# Mutating a minibinder against a response regulator receiver protein

The target is a response regulator receiver protein from Cyanophyceae.

Target sequence: MNRIAIVDDNEAWCFALALRLQQLGYVVSSFTQPQNFLPQMDRFDVVLVDFSMPTPVYQGDMDGPEVISRVRQQLETPPILILISSFFAPDSLDQATELFPEADAVLSKQTESTELLAQIQQLLMRRI

Starting minibinder: MSEEEKKKKEQEKEKKRLKAVYELFMIIAKKHGAEEKMKEVKEVFSSSTPENYKEIYEILYEMMRKFMKEQKEKEKRNQ

Here is the predicted structure of the unmutated complex.
């Protein structure tokens, strides 16, 4: 089963991406707060997580790389973990990849949506 | 591997990470027209030595994370 989690506080972007992934046959769940995703982390084959997400002050600050690190620490067989951001341009992904080795891939939200979807599908097909 | 070789290897890893966060942050700041931030980032990076690569990395990483969060909040206000 290809279950995909999107962890991203941009509701409109999540909705649009989820619709396109669902049309391709994936089961997609969106989480605007990492605190709601983490208890359910074992239900997914793929997690796309945004770099910057607002968190309540009393819960500390949790960025995408921290979410990825926690998933790898807690799951013996982690899902495919993809870090994505509007701040990563396609020509800066080498630097971002060097910084976040726990991510299986680093993608740019600046990528045109059809190409971004193709990149996600390629990652899902290579996991096997 | 000798203790000296292990120390040099660890410093090379720290330097590589430090260079990566510096380059990424400078690219992001430049694209947002943040000239004052770029000057600040360069000054912090220029203070690095083999003894403090990890410390400077953590400072630059937190500066970058905060900057990205601030830019994201500005974009929401302008929508």
């Amino acid at each position: 089963m290809n279950r995909i989690a999107i962890v991203d506080d941009n509701e409109a972007w999540c909705f649009a991406l989820a619709l396109r992934l669902q049309q391709l046959g994936y089961v997609v769940s969106s989480f605007t707060q990492p605190q709601n995703f983490l208890p359910q982390m074992d239900r997914f084959d793929v997690v796309l997580v945004d770099f910057s997400m607002p968190t309540p002050v009393y819960q500390g600050d949790m960025d995408g790389p921290e979410v990825i690190s926690r998933v790898r620490q807690q799951l013996e067989t982690p899902p495919i973990l993809i870090l994505i951001s509007s701040f990563f341009a396609p020509d800066s992904l080498d630097q971002a990849t060097e910084l976040f080795p726990e991510a299986d891939a680093v993608l740019s939200k600046q990528t045109e949506s059809t190409e971004l979807l193709a990149q996600i599908q390629q990652l899902l097909m290579r996991r096997i | 591997m000798s203790e000296e070789e292990k120390k040099k290897k660890e410093q090379e890893k720290e330097k590589k990470r430090l260079k990566a966060v510096y380059e990424l942050f400078m690219i992001i700041a430049k694209k947002h027209g943040a000239e004052e931030k770029m000057k600040e980032v360069k000054e912090v990076f220029s203070s690095s030595t083999p003894e403090n690569y990890k410390e400077i990395y953590e400072i630059l990483y937190e500066m970058m994370r905060k900057f990205m969060k601030e830019q994201k909040e500005k974009e929401k206000r302008n929508q």

Every structure and binding effect here is a prediction model's estimate, presumably a reasonable one, and none has been measured.

## Round 1: p.Met1Pro

With p.Met1Pro, predicted affinity improves over the starting design. The binder's first residue lies in a loop and makes no lasting contact with the target as either methionine or proline, so local contacts do not explain the gain. Along helix 1, binder Ala20 and Glu23 pick up target Gln95, while binder Lys31 loses its salt bridge to target Asp91. This variant becomes the working design.

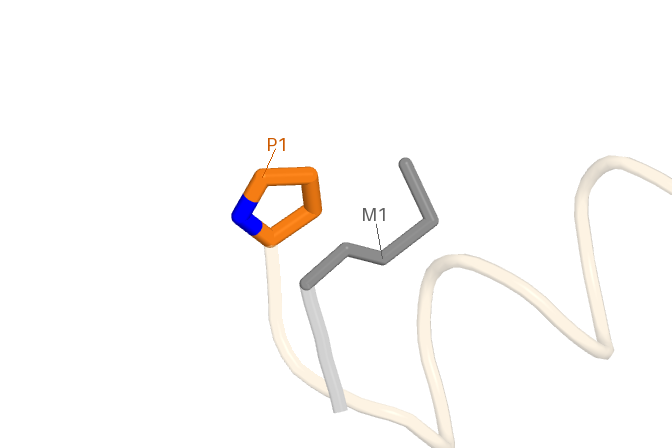
The site of p.Met1Pro, with the old side chain gray and the new one orange; target residues, blue in close-ups, are too distant to be drawn here. Each close-up shows one of several predicted models, with close polar atoms joined by dashes; the text follows the consensus of the predictions, so the two can differ.

## Round 2: p.Leu24Ile and p.Tyr61Phe

Per the model, binding after p.Leu24Ile and p.Tyr61Phe moves sharply downward, and the binder can no longer be placed reliably. In the working design, Leu24 on helix 1 rests against target Phe88 and Ala96, and Tyr61 on helix 3 against target Phe100. Both swaps look conservative, but one shifts a branch point toward the backbone and the other removes a hydroxyl. Either could be responsible, and neither is kept.

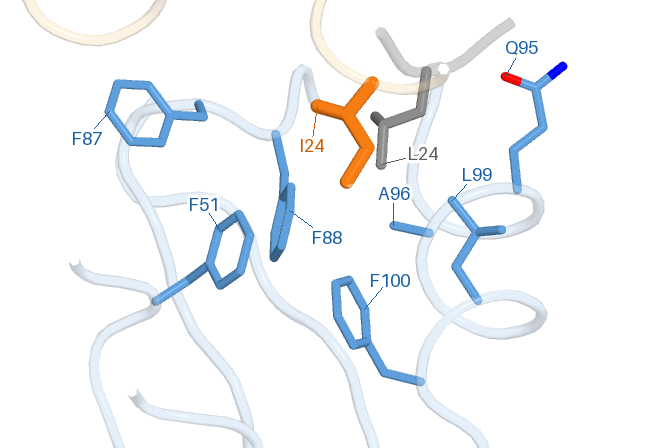
The p.Leu24Ile site, with target residues including Phe88, Ala96, Leu99 and Phe100.

## Round 3: p.Ala20Pro and p.Met68Ile

The pair p.Ala20Pro and p.Met68Ile is predicted to enhance affinity. On binder helix 1, Pro20 keeps alanine's contacts with target Glu98 and Leu99 but leaves Gln95. On helix 3, Ile68 meets target Phe51 and Phe87 as methionine did, and its less flexible side chain may suit those rings.

Elsewhere, binder Ile28 reaches target Phe88, binder Lys31 regains target Asp91, and binder Arg65 hydrogen-bonds to the backbone of target Asp61. Binder Lys16 and Glu23 lose their bonds to target Glu98 and Gln95. The credit cannot be divided, and both mutations go forward.

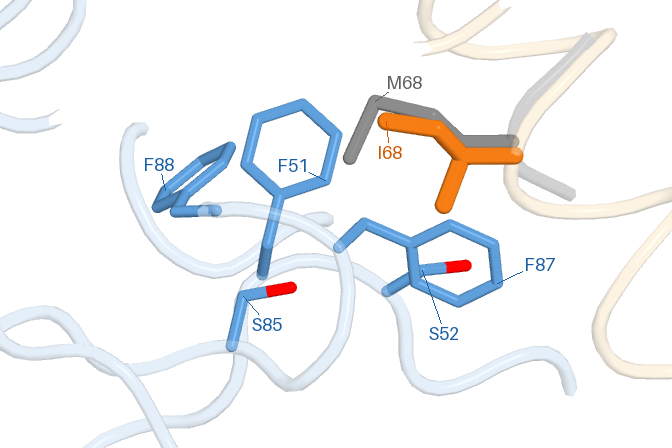
The p.Met68Ile site beside target Phe51, Ser52, Ser85, Phe87 and Phe88.

## Round 4: p.Lys76Arg

Computed affinity with p.Lys76Arg shows no real departure from the working design. Binder Lys76, near the end of helix 3, forms a salt bridge with target Asp9, whereas arginine finds no stable partner despite having the same charge. That bridge seems to contribute little. Lysine stays.

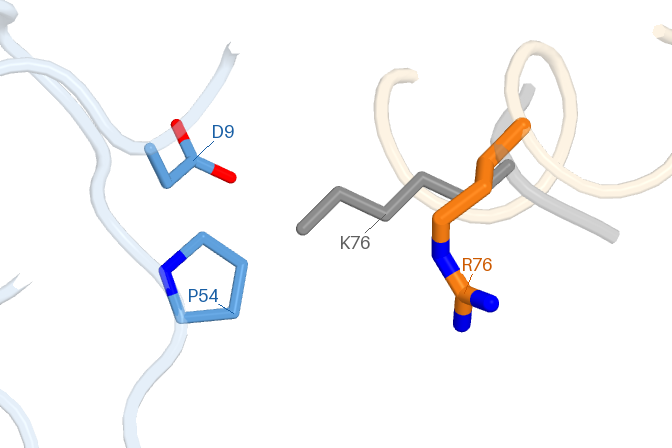
The p.Lys76Arg site with target Asp9 and Pro54.

## Round 5: p.Leu24Phe and p.Glu75Asp

Modelled binding drops below that of the working design after p.Leu24Phe and p.Glu75Asp. Binder Phe24 keeps target Phe88 and Ala96 and adds Gln95 and Leu99, and binder Met64 also reaches that leucine. However, binder Ile28 comes off target Phe87 and Phe88, and binder Tyr57 off target Leu99. The larger ring may be gaining contacts at its neighbours' expense. Binder position 75, on helix 3, only grazes target Phe87 with either acid, though it cannot be cleared of blame. Both mutations are dropped.

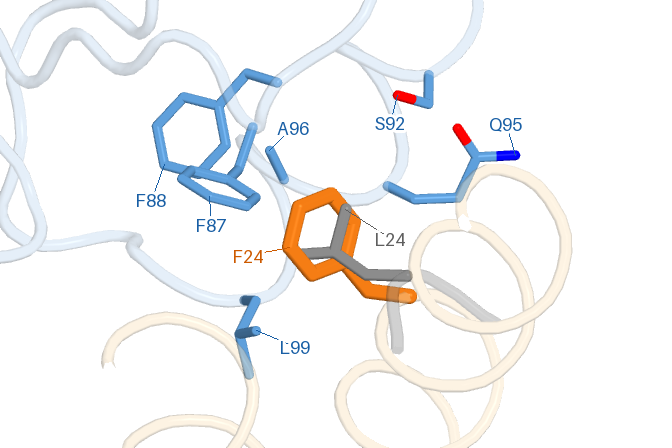
The p.Leu24Phe site among target Phe87, Phe88, Ser92, Gln95, Ala96 and Leu99.

## Round 6: p.Arg65Glu

The prediction marks p.Arg65Glu as strongly affinity-reducing. Arg65, on binder helix 3, lies against target Phe51 and Asp63 and hydrogen-bonds to the backbone of target Asp61. With glutamate, the binder adopts a different pose in which this residue touches target Phe87. The likely cause is repulsion from placing a negative charge beside the target's aspartates. Arginine is retained.

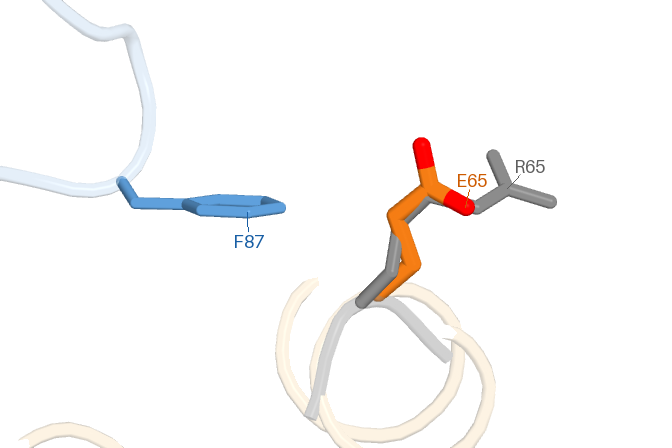
The p.Arg65Glu site with target Phe87, the old binder superimposed on the new pose.

## Round 7: p.Val21Phe and p.Lys72Met

With p.Val21Phe and p.Lys72Met, predicted affinity declines steeply, and no dependable complex emerges. In the working design, Val21 on helix 1 touches target Leu99. Binder Lys72, on helix 3, forms salt bridges with target Asp9 and Asp50, hydrogen-bonds to the backbone of target Ser52, and lies along target Phe87. Methionine offers a similar hydrophobic stalk without the charged tip, which could explain the loss, but so could crowding by the new ring. Neither is adopted.

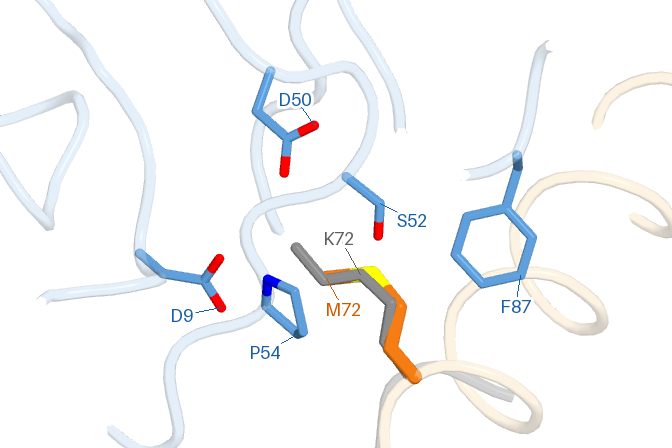
The p.Lys72Met site with target Asp9, Asp50, Ser52, Pro54 and Phe87, the variant superimposed on the earlier pose.

## Round 8: p.Glu23Thr and p.Ile28Phe

Per the model, binding falls far below the working design after p.Glu23Thr and p.Ile28Phe, both on helix 1. The variant's placement is too uncertain to read contacts from. Beforehand, binder Glu23 only brushes target Gln95, while binder Ile28 sits against target Phe87 and Phe88. Phenylalanine may be too bulky there, although threonine is also a poorer helix former than glutamate. The pair is set aside.

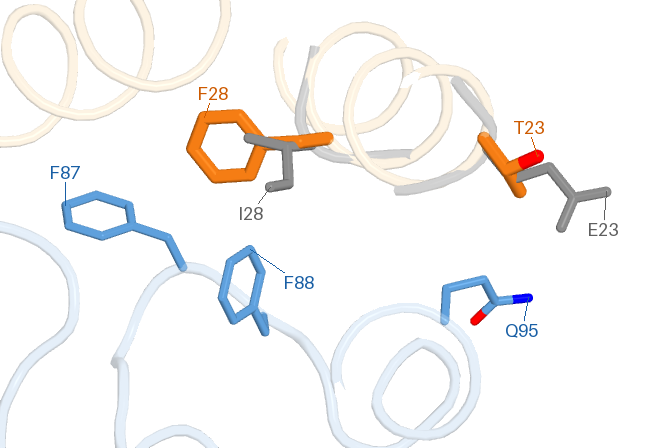
The p.Ile28Phe and p.Glu23Thr sites with target Phe87, Phe88 and Gln95.

## Round 9: p.Ile68Trp and p.Gln71Tyr

Together, p.Ile68Trp and p.Gln71Tyr are predicted to reduce affinity greatly, leaving no trustworthy pose. Binder Ile68 and Gln71 lie a turn apart on helix 3 and both touch target Phe87, with the isoleucine also meeting target Phe51. Adding large rings to an aromatic patch only helps if there is room, and here there may be none. The working design is unchanged.

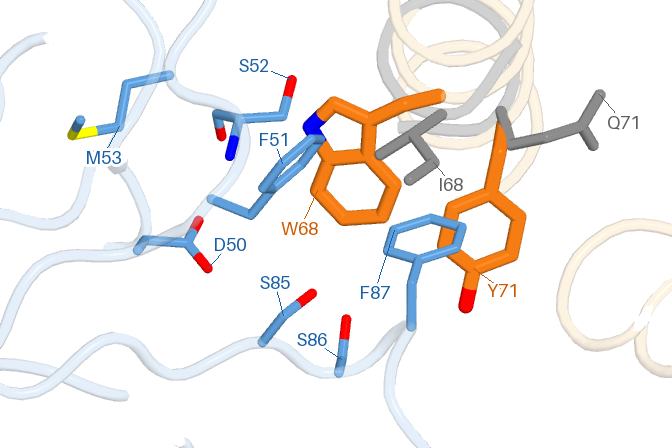
The p.Ile68Trp and p.Gln71Tyr sites, superimposed on the earlier pose, with target residues including Phe51 and Phe87.

## Round 10: p.Glu23Ser and p.Lys31Phe

For p.Glu23Ser with p.Lys31Phe, computed affinity declines from the working design. Binder position 23 stays at the fringe of target Gln95. Farther along helix 1, Lys31 touches target Ala89 and pairs with target Asp91, whereas phenylalanine finds nothing to settle on. Trading a salt bridge for an unpartnered hydrophobic ring is a plausible cost, though the serine may contribute. Neither goes forward.

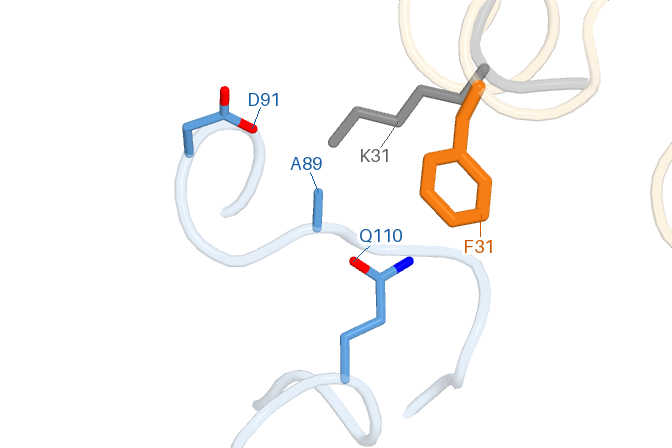
The p.Lys31Phe site with target Ala89, Asp91 and Gln110.

## Round 11: p.Pro20Ala and p.Ile27Lys

Modelled binding moves upward after p.Pro20Ala and p.Ile27Lys, both on helix 1. The restored Ala20 touches target Gln95 again, along with Glu98 and Leu99. Binder Lys16 recovers its salt bridge to target Glu98, and binder Glu23 its hydrogen bond to target Gln95, perhaps because alanine allows a more regular helix than proline.

Binder Lys27 exchanges isoleucine's contact with target Ser92 for a hydrogen bond to the backbone of target Asp91. Meanwhile, binder Lys31 leaves target Ala89 and Asp91, and binder Arg65 loses its hydrogen bond to the backbone of target Asp61. Either mutation could drive the gain, and both enter the working design.

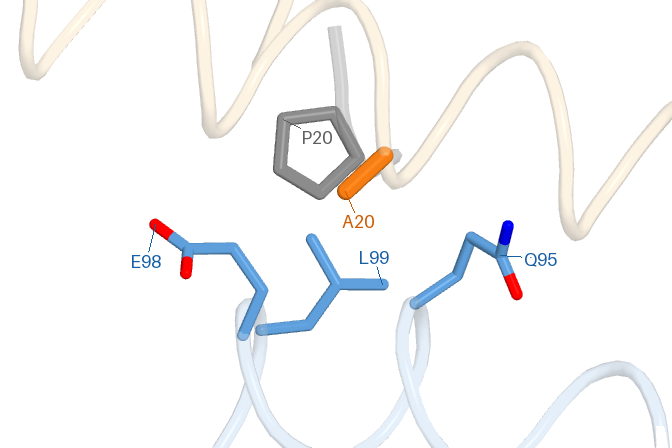
The p.Pro20Ala site facing target Gln95, Glu98 and Leu99.

## Round 12: p.Lys31Leu

The prediction for p.Lys31Leu is essentially affinity-neutral. Binder Lys31 now hydrogen-bonds to target Gln110, which leucine only skims. In this background the hydrogen bond appears dispensable, but leucine brings no advantage, so lysine remains.

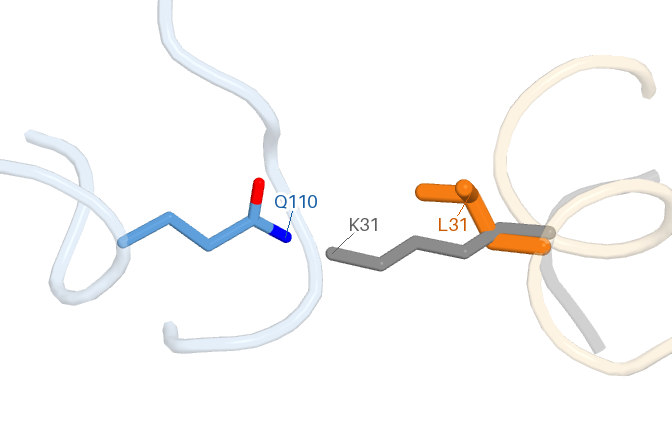
The p.Lys31Leu site next to target Gln110.

## Round 13: p.Ala20Ser and p.Lys72Gln

With p.Ala20Ser and p.Lys72Gln, expected affinity declines from the working design. Binder Ser20 touches the same target residues as alanine. Binder Gln72 still hydrogen-bonds to target Ser52 and lies against target Phe87, but being neutral it gives up the salt bridges to target Asp9 and Asp50. As in round 7, this suggests that the charge matters, although a second mutation clouds both cases. The pair is discarded.

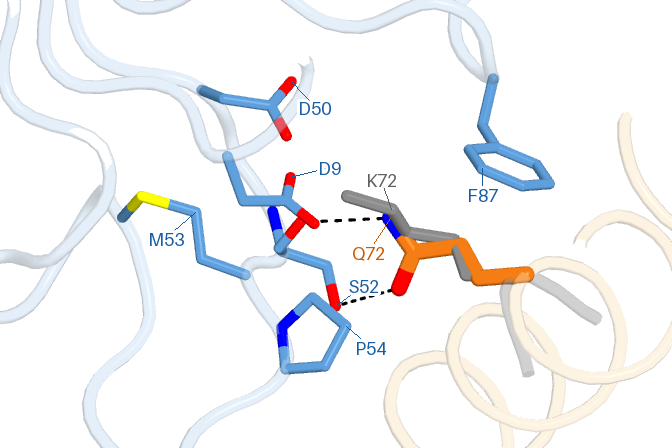
The p.Lys72Gln site with target residues including Asp9, Asp50, Ser52 and Phe87.

## Round 14: p.Lys76Arg

Per the model, p.Lys76Arg on the current working design moves binding neither appreciably up nor down. The contacts reverse those of round 4: binder Lys76 now has no regular partner, and arginine makes the salt bridge to target Asp9. Gaining this bridge seems to matter as little as losing it, and the mutation is not kept.

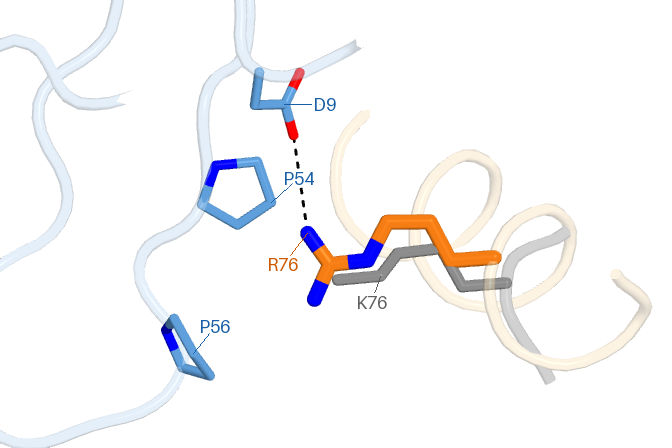
The p.Lys76Arg site near target Asp9, Pro54 and Pro56.

## Round 15: p.Lys16Arg

The mutation p.Lys16Arg is computed to be about neutral for affinity. On binder helix 1, arginine preserves the salt bridge to target Glu98, though without lysine's close packing. Elsewhere, binder Arg65 loses its salt bridge to target Asp61. Either positive side chain appears adequate at position 16, and lysine stays.

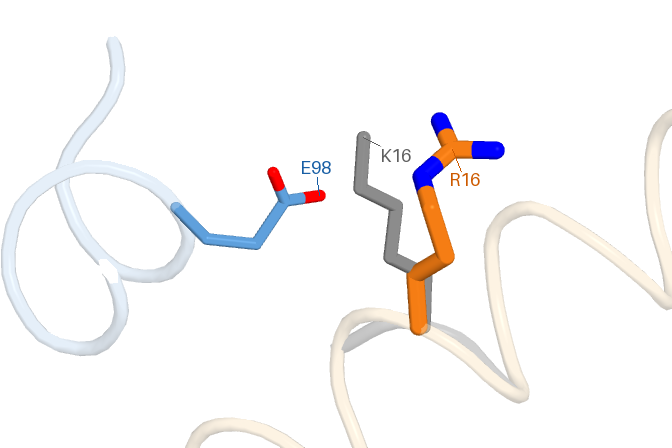
The p.Lys16Arg site with target Glu98.

## Round 16: p.Ile68Tyr

Predicted affinity with p.Ile68Tyr shows a large decline, and the model cannot settle the binder on the target. This time the change at binder position 68 stands alone. Methionine and isoleucine both fit against target Phe51 and Phe87, while the tyrosine and tryptophan variants both lose a reliable pose, so the site probably lacks room for a large ring. Isoleucine is retained.

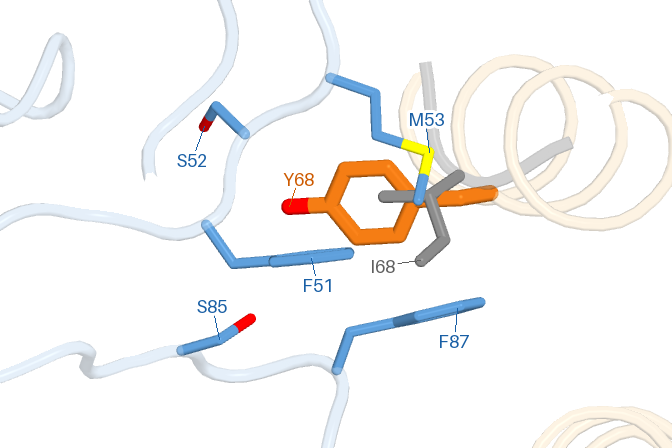
The p.Ile68Tyr site with target Phe51, Ser52, Met53, Ser85 and Phe87.

## Round 17: p.Val21Ala and p.Lys76Arg

Modelled binding holds roughly level after p.Val21Ala and p.Lys76Arg. Binder Ala21 still reaches target Leu99 despite being smaller than valine, and binder Arg76 again pairs with target Asp9. Since the arginine alone is neutral, valine's extra methyl groups seem to add little. Neither mutation is taken up.

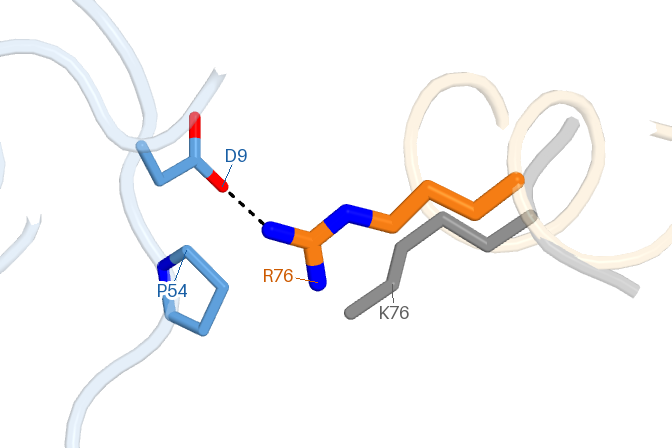
The p.Lys76Arg site alongside target Asp9 and Pro54.

## Round 18: p.Val21Leu and p.Lys31Asn

The combination of p.Val21Leu and p.Lys31Asn is predicted to be roughly affinity-neutral. Binder Leu21 keeps the contact with target Leu99. Binder Asn31 gives up lysine's hydrogen bond to target Gln110 and only just reaches target Ala89, while binder Met64 gains target Phe51. Both mutated positions appear to tolerate modest changes, and the working design stands.

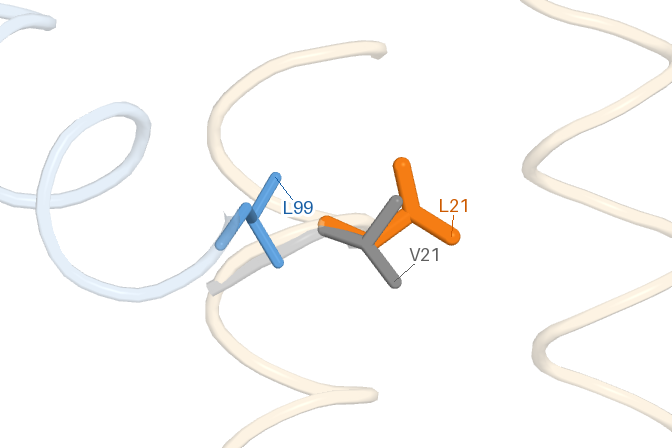
The p.Val21Leu site with target Leu99.

## The resulting design

The best design is the one from round 11, with predicted binding far better than at the start. It carries p.Met1Pro, p.Ile27Lys and p.Met68Ile, position 20 having returned to alanine.

Final sequence: PSEEEKKKKEQEKEKKRLKAVYELFMKIAKKHGAEEKMKEVKEVFSSSTPENYKEIYEILYEMMRKFIKEQKEKEKRNQ

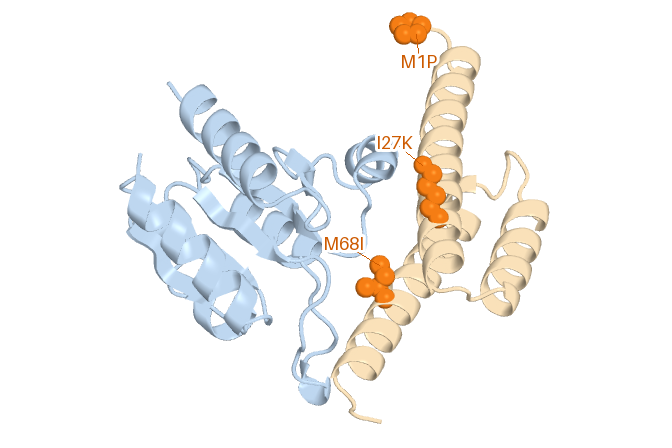
The whole final complex, with the target pale blue, the binder pale orange, and side chains that differ from the start as orange spheres.

## What this target wants from a binder

The predictions favor helices 1 and 3 covering the target's hydrophobic patch with medium-sized aliphatic side chains. Binder Leu24 meets target Phe88 and Ala96, binder Ile28 meets target Phe87 and Phe88, and binder Ile68 meets target Phe51 and Phe87. Every variant with an aromatic residue at one of these binder positions fares worse, though only position 68 is tested alone. Binder Tyr61 touches target Phe51 and Phe100 and hydrogen-bonds to target Asp63, and even conservative changes to it and Leu24 together are costly.

Beside that patch, the predictions favor positive charge facing the target's acids: binder Arg65 at target Asp61 and Asp63, and probably binder Lys72 at target Asp9 and Asp50. Along helix 1, the favored combination has Ala20 against target Gln95, Glu98 and Leu99, with Lys27 reaching the backbone of target Asp91.

Other binder positions look permissive. Lysine and arginine serve about equally at 16 and 76, as do alanine, valine and leucine at 21, and lysine, leucine and asparagine at 31. The model argues most clearly against a negative charge at 65 and a large ring at 68, and more tentatively against aromatic bulk at 21, 24, 28 or 31 and a neutral residue at 72.